A minibinder against a lysine-rich face of a TCTP-related protein

A lysine reaches out from a helix of the target to hydrogen-bond with the binder's backbone, while nonpolar side chains gather along its stem. It belongs to the translationally controlled tumor protein-related (TCTP-related) protein of Anaeramoeba flamelloides, paired here with a helical minibinder of 75 residues. Binding has not been measured; every structure and outcome here is a computed prediction.

Target sequence: MKLYRDLFTNDDMISDGYKLELIDEVVFKVKGTYRAKGESDYGIESTEQLDENVEQVIDIVDTFELQEFSFSKKQFGMWAKGYMKKLKTHIEENNPEHLKTFMKNISKFIKGVASEFDEYAFYLGKSMDSESAVALMRYGSDGLTPYFYYIKDGLYGKKV

Starting binder: NRSLRRLARRFARLFRRFRRARRRSGESDEELLDEFTEEAFEIFLDFDDDGGEEELAIAFELFLLYAARFERELQ

Predicted structure:
């Protein structure tokens, strides 16, 4: 299993235990699923009767301790500028053959998010560093399924 | 503000260059939009905002404005 961590904070952001769809070589798209807080993958028989107000959480948010963060469109632009400059430098130094693809496709992604900005919710890693990786969420066409988007070049993989 | 006026002129020059290229290029409108968006984004990233949040916010809005204007031009 490969764990993907924030390049700058080392926060755990996602893993390939989830189905990672790579879009345009720059973005991971990941399906989230609602579950009861504290529910395990095993569905263990310890099904002690829960309170009628058991909290529902998105599995990705709960598992990686993602923190919902409120962006205005202007703050999103400020974040995009600072973050993309850091990623551009990182790619230039470590994977320069990817730089052209990154710039072309990330600019389209950022424009797309801004054009439908009200459709997105934003999450930070557990360090709550608003200048580093951000998971972007929107619902799918069914209006019910939360999909998370990660900028791949802002994460690094670690086999665990 | 002087830096923002320079930025707006850079976007305007980019827009005119791509409008002209559209008439002569064999590229599709989609390809031209993608190229414009990439170059406009690079201009935005290179903007020297002197650390002012308001100037940076305006710069981002200009990037979005010009990308939208070029997209409408292609329709």
């Amino acid at each position: 299993m490969k764990l993907y961590r924030d390049l700058f904070t080392n926060d755990d952001m996602i893993s390939d235990g989830y189905k990672l769809e790579l879009i345009d070589e720059v973005v991971f798209k990941v399906k989230g699923t609602y579950r009861a807080k504290g529910e395990s993958d095993y569905g263990i028989e310890s099904t002690e009767q829960l309170d009628e107000n058991v909290e529902q959480v998105i599995d990705i948010v709960d598992t990686f301790e993602l923190q919902e963060f409120s962006f205005s469109k202007k703050q999103f632009g400020m974040w995009a500028k600072g973050y993309m400059k850091k990623l551009k430098t990182h790619i230039e130094e470590n994977n320069p053959e990817h730089l052209k693809t990154f710039m072309k496709n990330i600019s389209k992604f950022i424009k797309g998010v801004a054009s439908e900005f009200d459709e997105y919710a934003f999450y930070l890693g557990k360090s709550m560093d608003s200048e580093s990786a951000v998971a972007l969420m929107r619902y799918g066409s069914d209006g019910l399924t939360p999909y998370f988007y990660y900028i791949k070049d802002g994460l690094y993989g670690k086999k665990v | 503000n002087r830096s923002l006026r320079r930025l707006a002129r850079r976007f305007a020059r980019l827009f005119r260059r791509f409008r002209r290229a559209r008439r002569r290029s064999g590229e599709s409108d989609e390809e031209l939009l993608d190229e414009f968006t990439e170059e406009a984004f690079e201009i935005f990233l290179d903007f020297d905002d002197d650390g002012g949040e308001e100037e940076l916010a305006i710069a981002f809005e200009l990037f979005l404005l010009y990308a939208a204007r070029f997209e409408r031009e292609l329709q």

That lysine is target K81, and its backbone partners are binder L45 and F47. Nearby, F41 on the binder's second helix lies against target M84, M103, S107 and I110, while F60 on the third covers target F76, G77, I110 and A114. Binder D34 and E71 form salt bridges with target K108 and K111, respectively. Each candidate makes substitutions in the running best, initially this starting binder.

The first candidate combines E to D at position 38 with F to R at position 41, and predicted binding worsens sharply. No reliable pose emerges. The shortened acid formerly lay against target M103 and K104, but the likelier cause is the exchange of an aromatic ring for a positive charge in largely nonpolar surroundings.

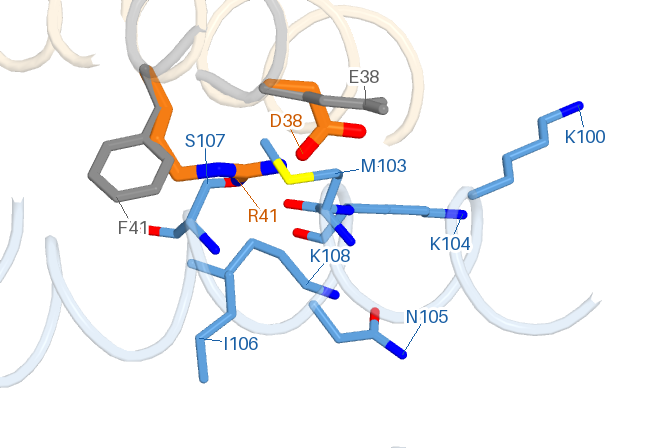
F to R at 41 and E to D at 38, overlaid on the earlier pose near target M103, K104 and S107, with old side chains gray, new ones orange and target residues blue. These views use one predicted model apiece and draw its polar contacts as dashes; a bond that most other predictions lack is treated as absent in the text.

If D to E at position 34 and F to D at position 60 are tested together, they are expected to come out ahead of the running best. The longer acid at 34 forms salt bridges with both K104 and K108 of the target. Binder D60 gives up the ring's packing and only grazes target K73 and G77, so the added reach at 34 may outweigh a loss at 60. Both substitutions are carried forward.

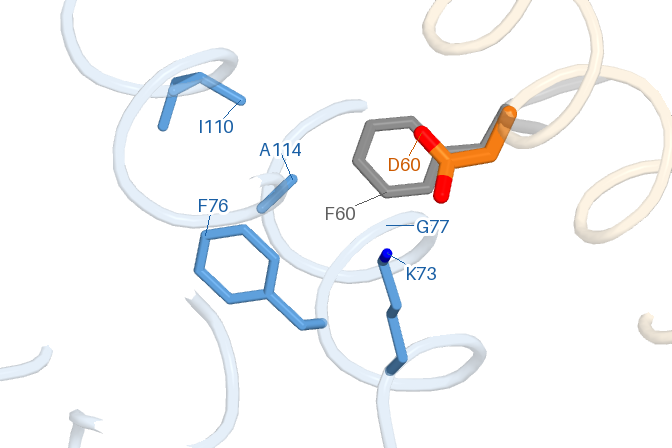
F to D at 60, with target K73, F76, G77, I110 and A114.

Next to the running best, the candidate with T to A at position 37, F to Q at 44, L to M at 45 and L to W at 64 is predicted to bind far worse. The original residues span the site, touching target K81, M84, S107, K111 and A114. Without a dependable pose, the damage cannot be assigned to any one change.

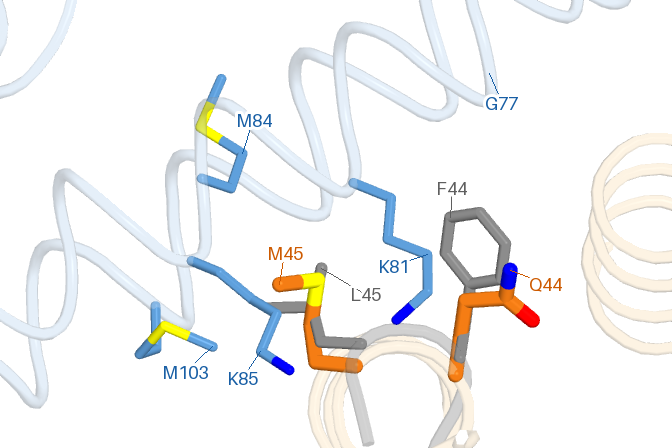
L to M at 45 and F to Q at 44, overlaid on the earlier pose near target K81, M84 and K85.

L to F at position 33 is predicted to leave the binder far less able to bind. Binder L33 has no lasting contact with the target, and the variant cannot be placed with confidence. The contacts offer no explanation, though a bulkier ring might disturb the binder's own helix packing.

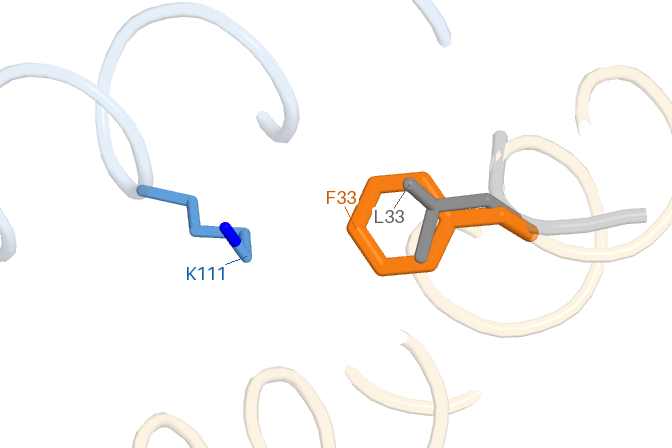
L to F at 33, with target K111.

With E to Q at position 34 and A to K at position 57 installed, the binder is expected to prove far inferior. Its placement becomes uncertain. The amide lacks the charge that paired with target K104 and K108, and the new lysine replaces a small group resting on target K74. Both lost attraction and added repulsion are plausible.

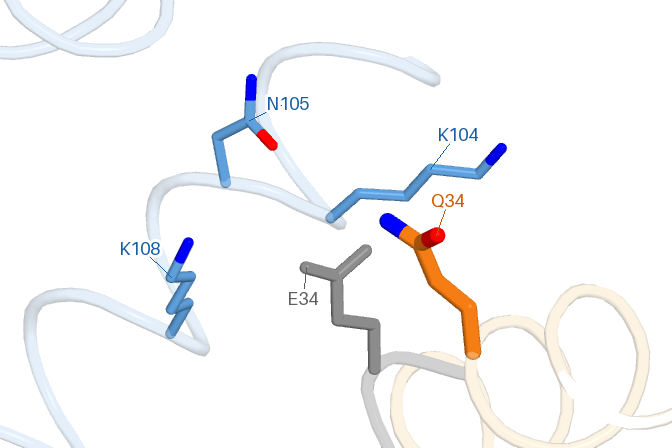
E to Q at 34, with target K104, N105 and K108.

For E to Q at position 42 together with F to I at position 44, the computed consequence is much weaker binding. Binder E42 lay against target M103, and F44 against target K81; the variant has no trustworthy pose. A branched isoleucine may support the lysine's stem less well than a flat ring, although that change is not tested alone.

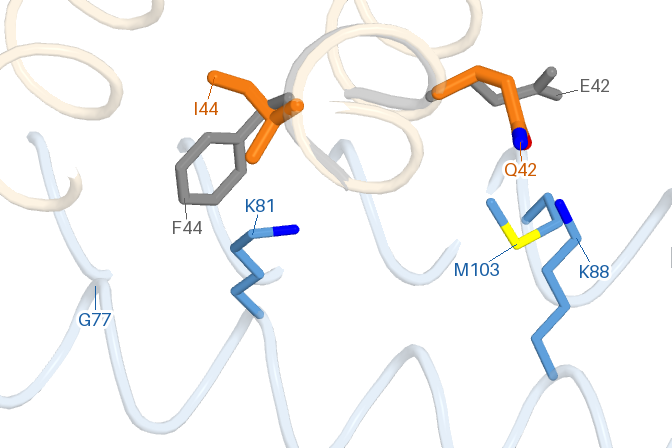
E to Q at 42 and F to I at 44, overlaid on the earlier pose near target G77, K81, K88 and M103.

If E to A at position 38 is tested, the prediction puts it far ahead of the running best. Alanine keeps the contact with target K104, gives up that with M103, and makes a backbone hydrogen bond to target S107. Elsewhere, binder E42 gains a salt bridge to target K88 and binder L45 reaches target M103. The smaller side chain seems to let the helix settle closer, and it is kept.

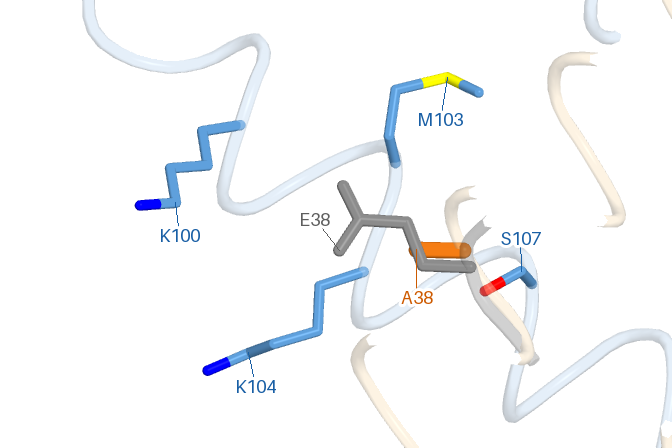
E to A at 38, with target M103, K104 and S107.

Beside the running best, the candidate with F to Y at position 44, E to L at 53, D to A at 60 and E to A at 61 binds worse in the model. The tyrosine adds a hydrogen bond to the backbone of target G77, the leucine still meets target M78, and the alanines touch little or nothing. However, binder A38 loses its bond to target S107 and binder L45 leaves target M103, losses that may outweigh the new bond.

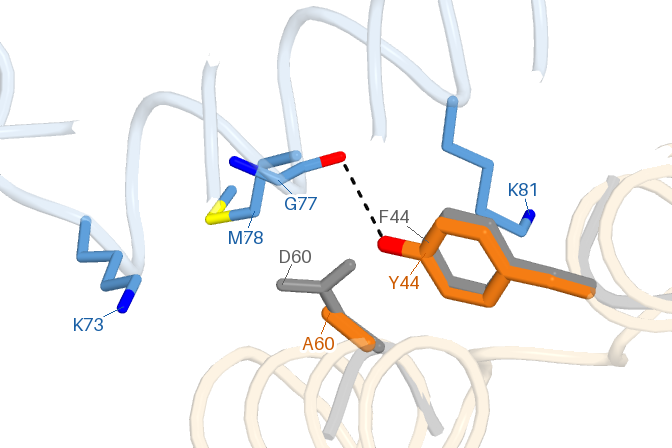
F to Y at 44 and D to A at 60, with target K73, G77, M78 and K81.

A to G at position 38 with L to F at position 64 is expected to leave the binder much less able to bind. Glycine only brushes the surface where alanine sat, while F64 adds target K111 to its contact with A114. Despite other gains, including a salt bridge from binder D46 to target K88, binder T37 loses target K111 and binder F41 loses target I110. Glycine may loosen the helix, or the larger ring may shift it.

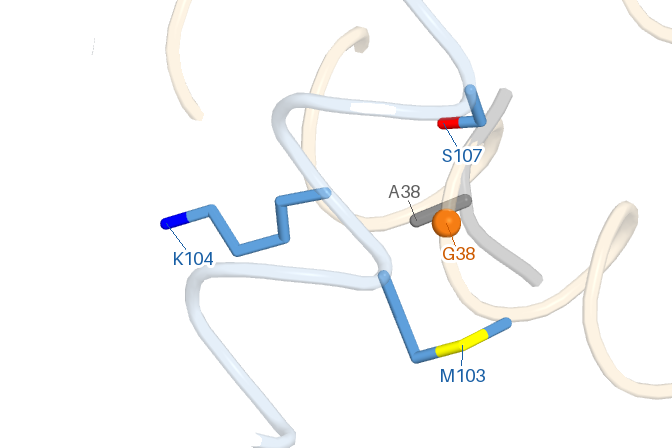
A to G at 38, with target M103, K104 and S107.

With E to N at position 53 and E to W at position 61 in place, the binder is predicted to be inferior. N53 still rests on target M78, and W61 finds no stable partner where the glutamate skimmed target K74. The contacts explain little, though removing two acids may weaken attraction to this lysine-rich face.

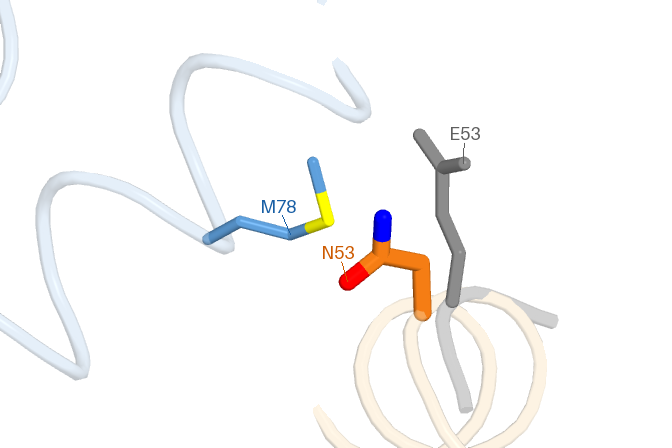
E to N at 53, with target M78.

The next pairing is T to I at position 37 with L to I at position 64, and modelled binding worsens greatly. I37 retains target S107 and K111, I64 touches target K111 as well as A114, and binder F41 and F63 gain contacts. The contacts do not account for the decline: more touching need not mean a better fit.

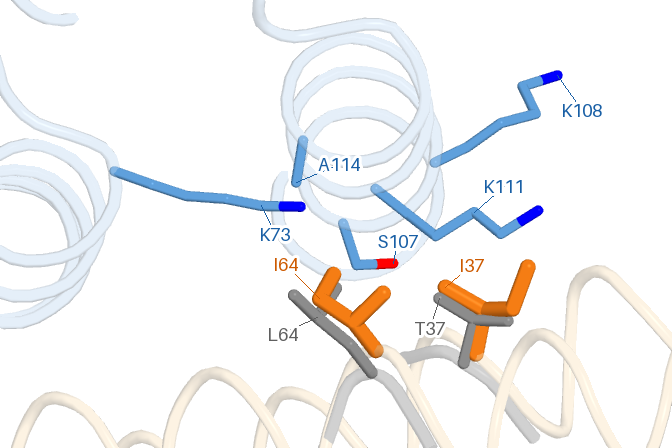
T to I at 37 and L to I at 64, with target S107, K111 and A114.

If E to D at position 54 is tested, it is expected to come out about level with the running best. Neither acid holds a steady contact with the target in this comparison, and the charge is conserved. The running best keeps its glutamate.

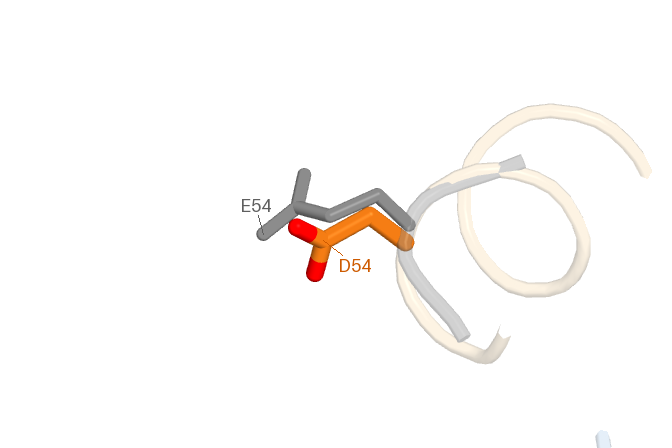
E to D at 54, with no target residue close enough to draw.

Next to the running best, the candidate with E to D at position 53 and D to F at position 60 is predicted to bind better. The shorter acid still meets target M78, while the restored ring again covers target F76, G77, I110 and A114. Glycine and alanine leave room on a helix surface for a broad side chain, which makes the ring the likelier contributor. Both substitutions are adopted.

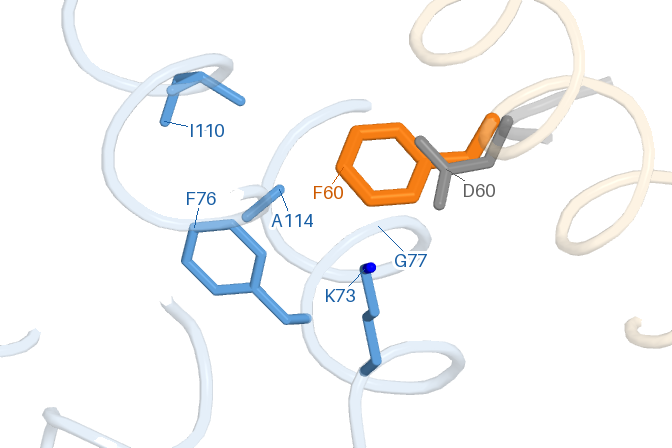
D to F at 60, with target K73, F76, G77, I110 and A114.

E to D at position 34, joined in the loop by D to N at 50, G to A at 51 and G to S at 52, is computed to leave the binder far less able to bind. The pose changes, taking residue 34 from target K104 and K108 over to M78. The loop residues make no steady target contact before or after. Since the starting binder also has D34, lost glycine flexibility is a reasonable suspect.

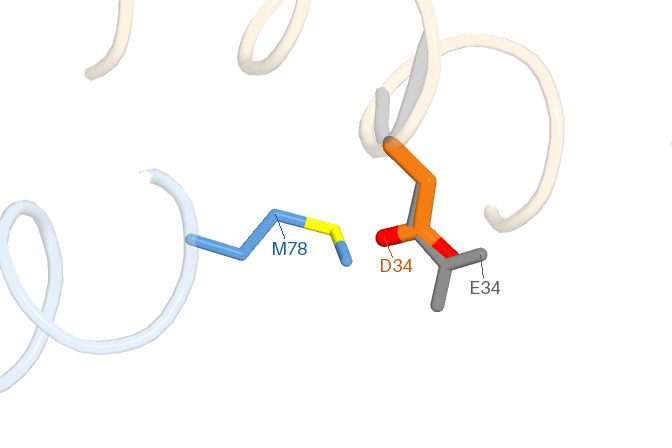
E to D at 34 near target M78, with the old binder overlaid on the new pose.

With A to S at position 68 installed, the binder is expected to prove roughly equivalent. Alanine stays clear of the target and serine only grazes target K111, apparently too lightly to matter. The running best is unchanged.

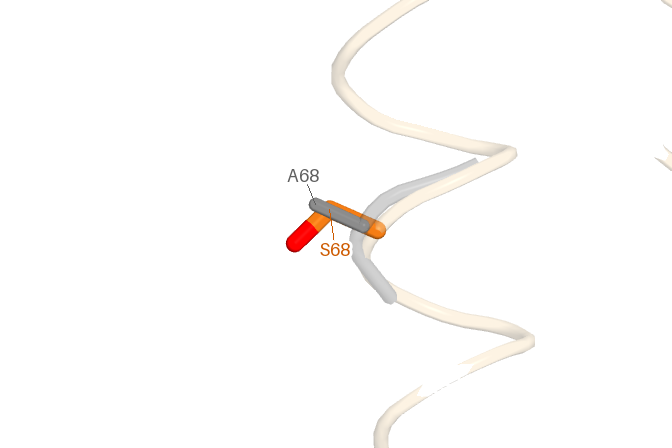
A to S at 68, with no target residue close enough to draw.

For F to L at position 60, the predicted consequence is a large loss of binding. Leucine leaves the ring's patch for target K73. New contacts form with target K73 and K74, but the backbone bonds from binder A38 and L45 to target S107 and K81 disappear. Because an earlier design tolerates aspartate here, the missing ring may not be the whole cause; leucine seems also to shift how the binder sits.

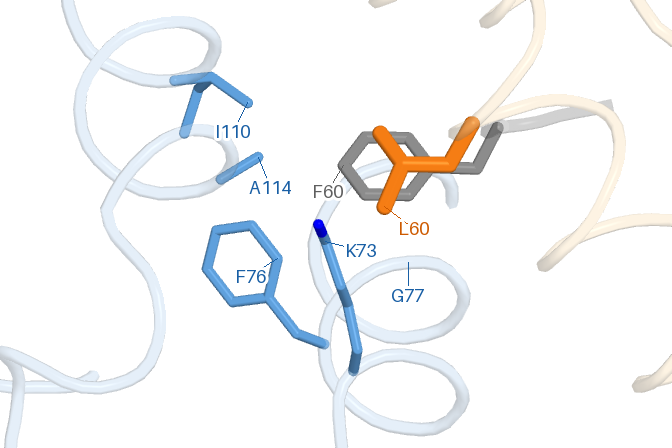
F to L at 60, with target K73, F76, G77, I110 and A114.

If D to N at position 29, E to Q at 42, L to I at 56 and A to S at 68 are tested together, they are predicted to come out ahead of the running best. Q42 trades the salt bridge with target K88 for a hydrogen bond and stays against target M103. I56 keeps target M78 and K81, N29 has no steady contact, and S68, about neutral alone, skims target K111. No single cause is evident, and all four are kept. The tolerance of Q42 suggests that isoleucine at 44 was the trouble in their earlier pairing.

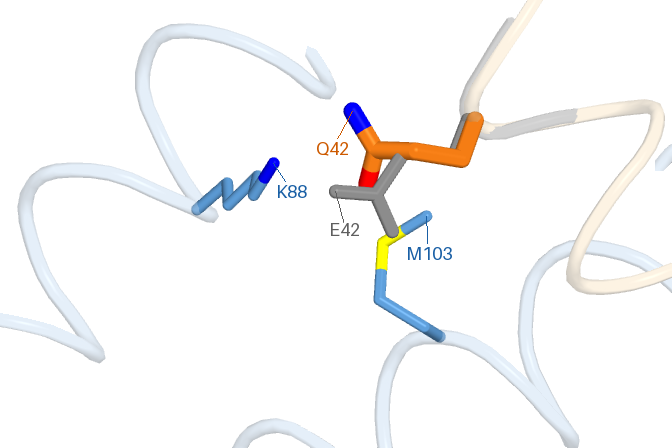
E to Q at 42, with target K88 and M103.

This last candidate is the best overall, predicted to bind far better than the start and with a confidently modelled interface. It differs from the start by N29, E34, A38, Q42, D53, I56 and S68.

Final binder: NRSLRRLARRFARLFRRFRRARRRSGESNEELLEEFTAEAFQIFLDFDDDGGDEEIAIAFELFLLYASRFERELQ

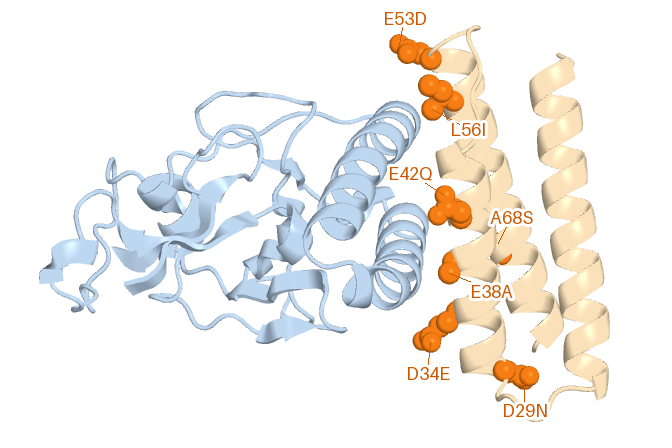
The final complex, with the target pale blue, the binder pale orange and side chains that differ from the start as orange spheres.

Against this target, the predictions favor a nonpolar center bordered by partners for lysines. Binder F41 and F60 cover the surface around target I110, with T37 and L64 alongside, while binder F44, L45 and I56 flank target K81 and the backbone at 45 and 47 accepts its hydrogen bonds. Alanine at 38 gives the clearest gain from a single substitution. At the edge, the favored design sets acids at 34, 54 and 71 against target K108, K74 and K111, respectively, and a hydrogen-bond acceptor at 42 against target K88.

The predictions disfavor leucine at 60 and phenylalanine at 33. With less certainty, because the changes come in groups, they also argue against positive charges at 41 or 57, a neutral residue at 34, glycine at 38, isoleucine at 44, and replacing T37, L64 or the loop glycines. Added contacts alone are a poor guide, and the favored design is one that keeps its backbone seated against target K81 and S107.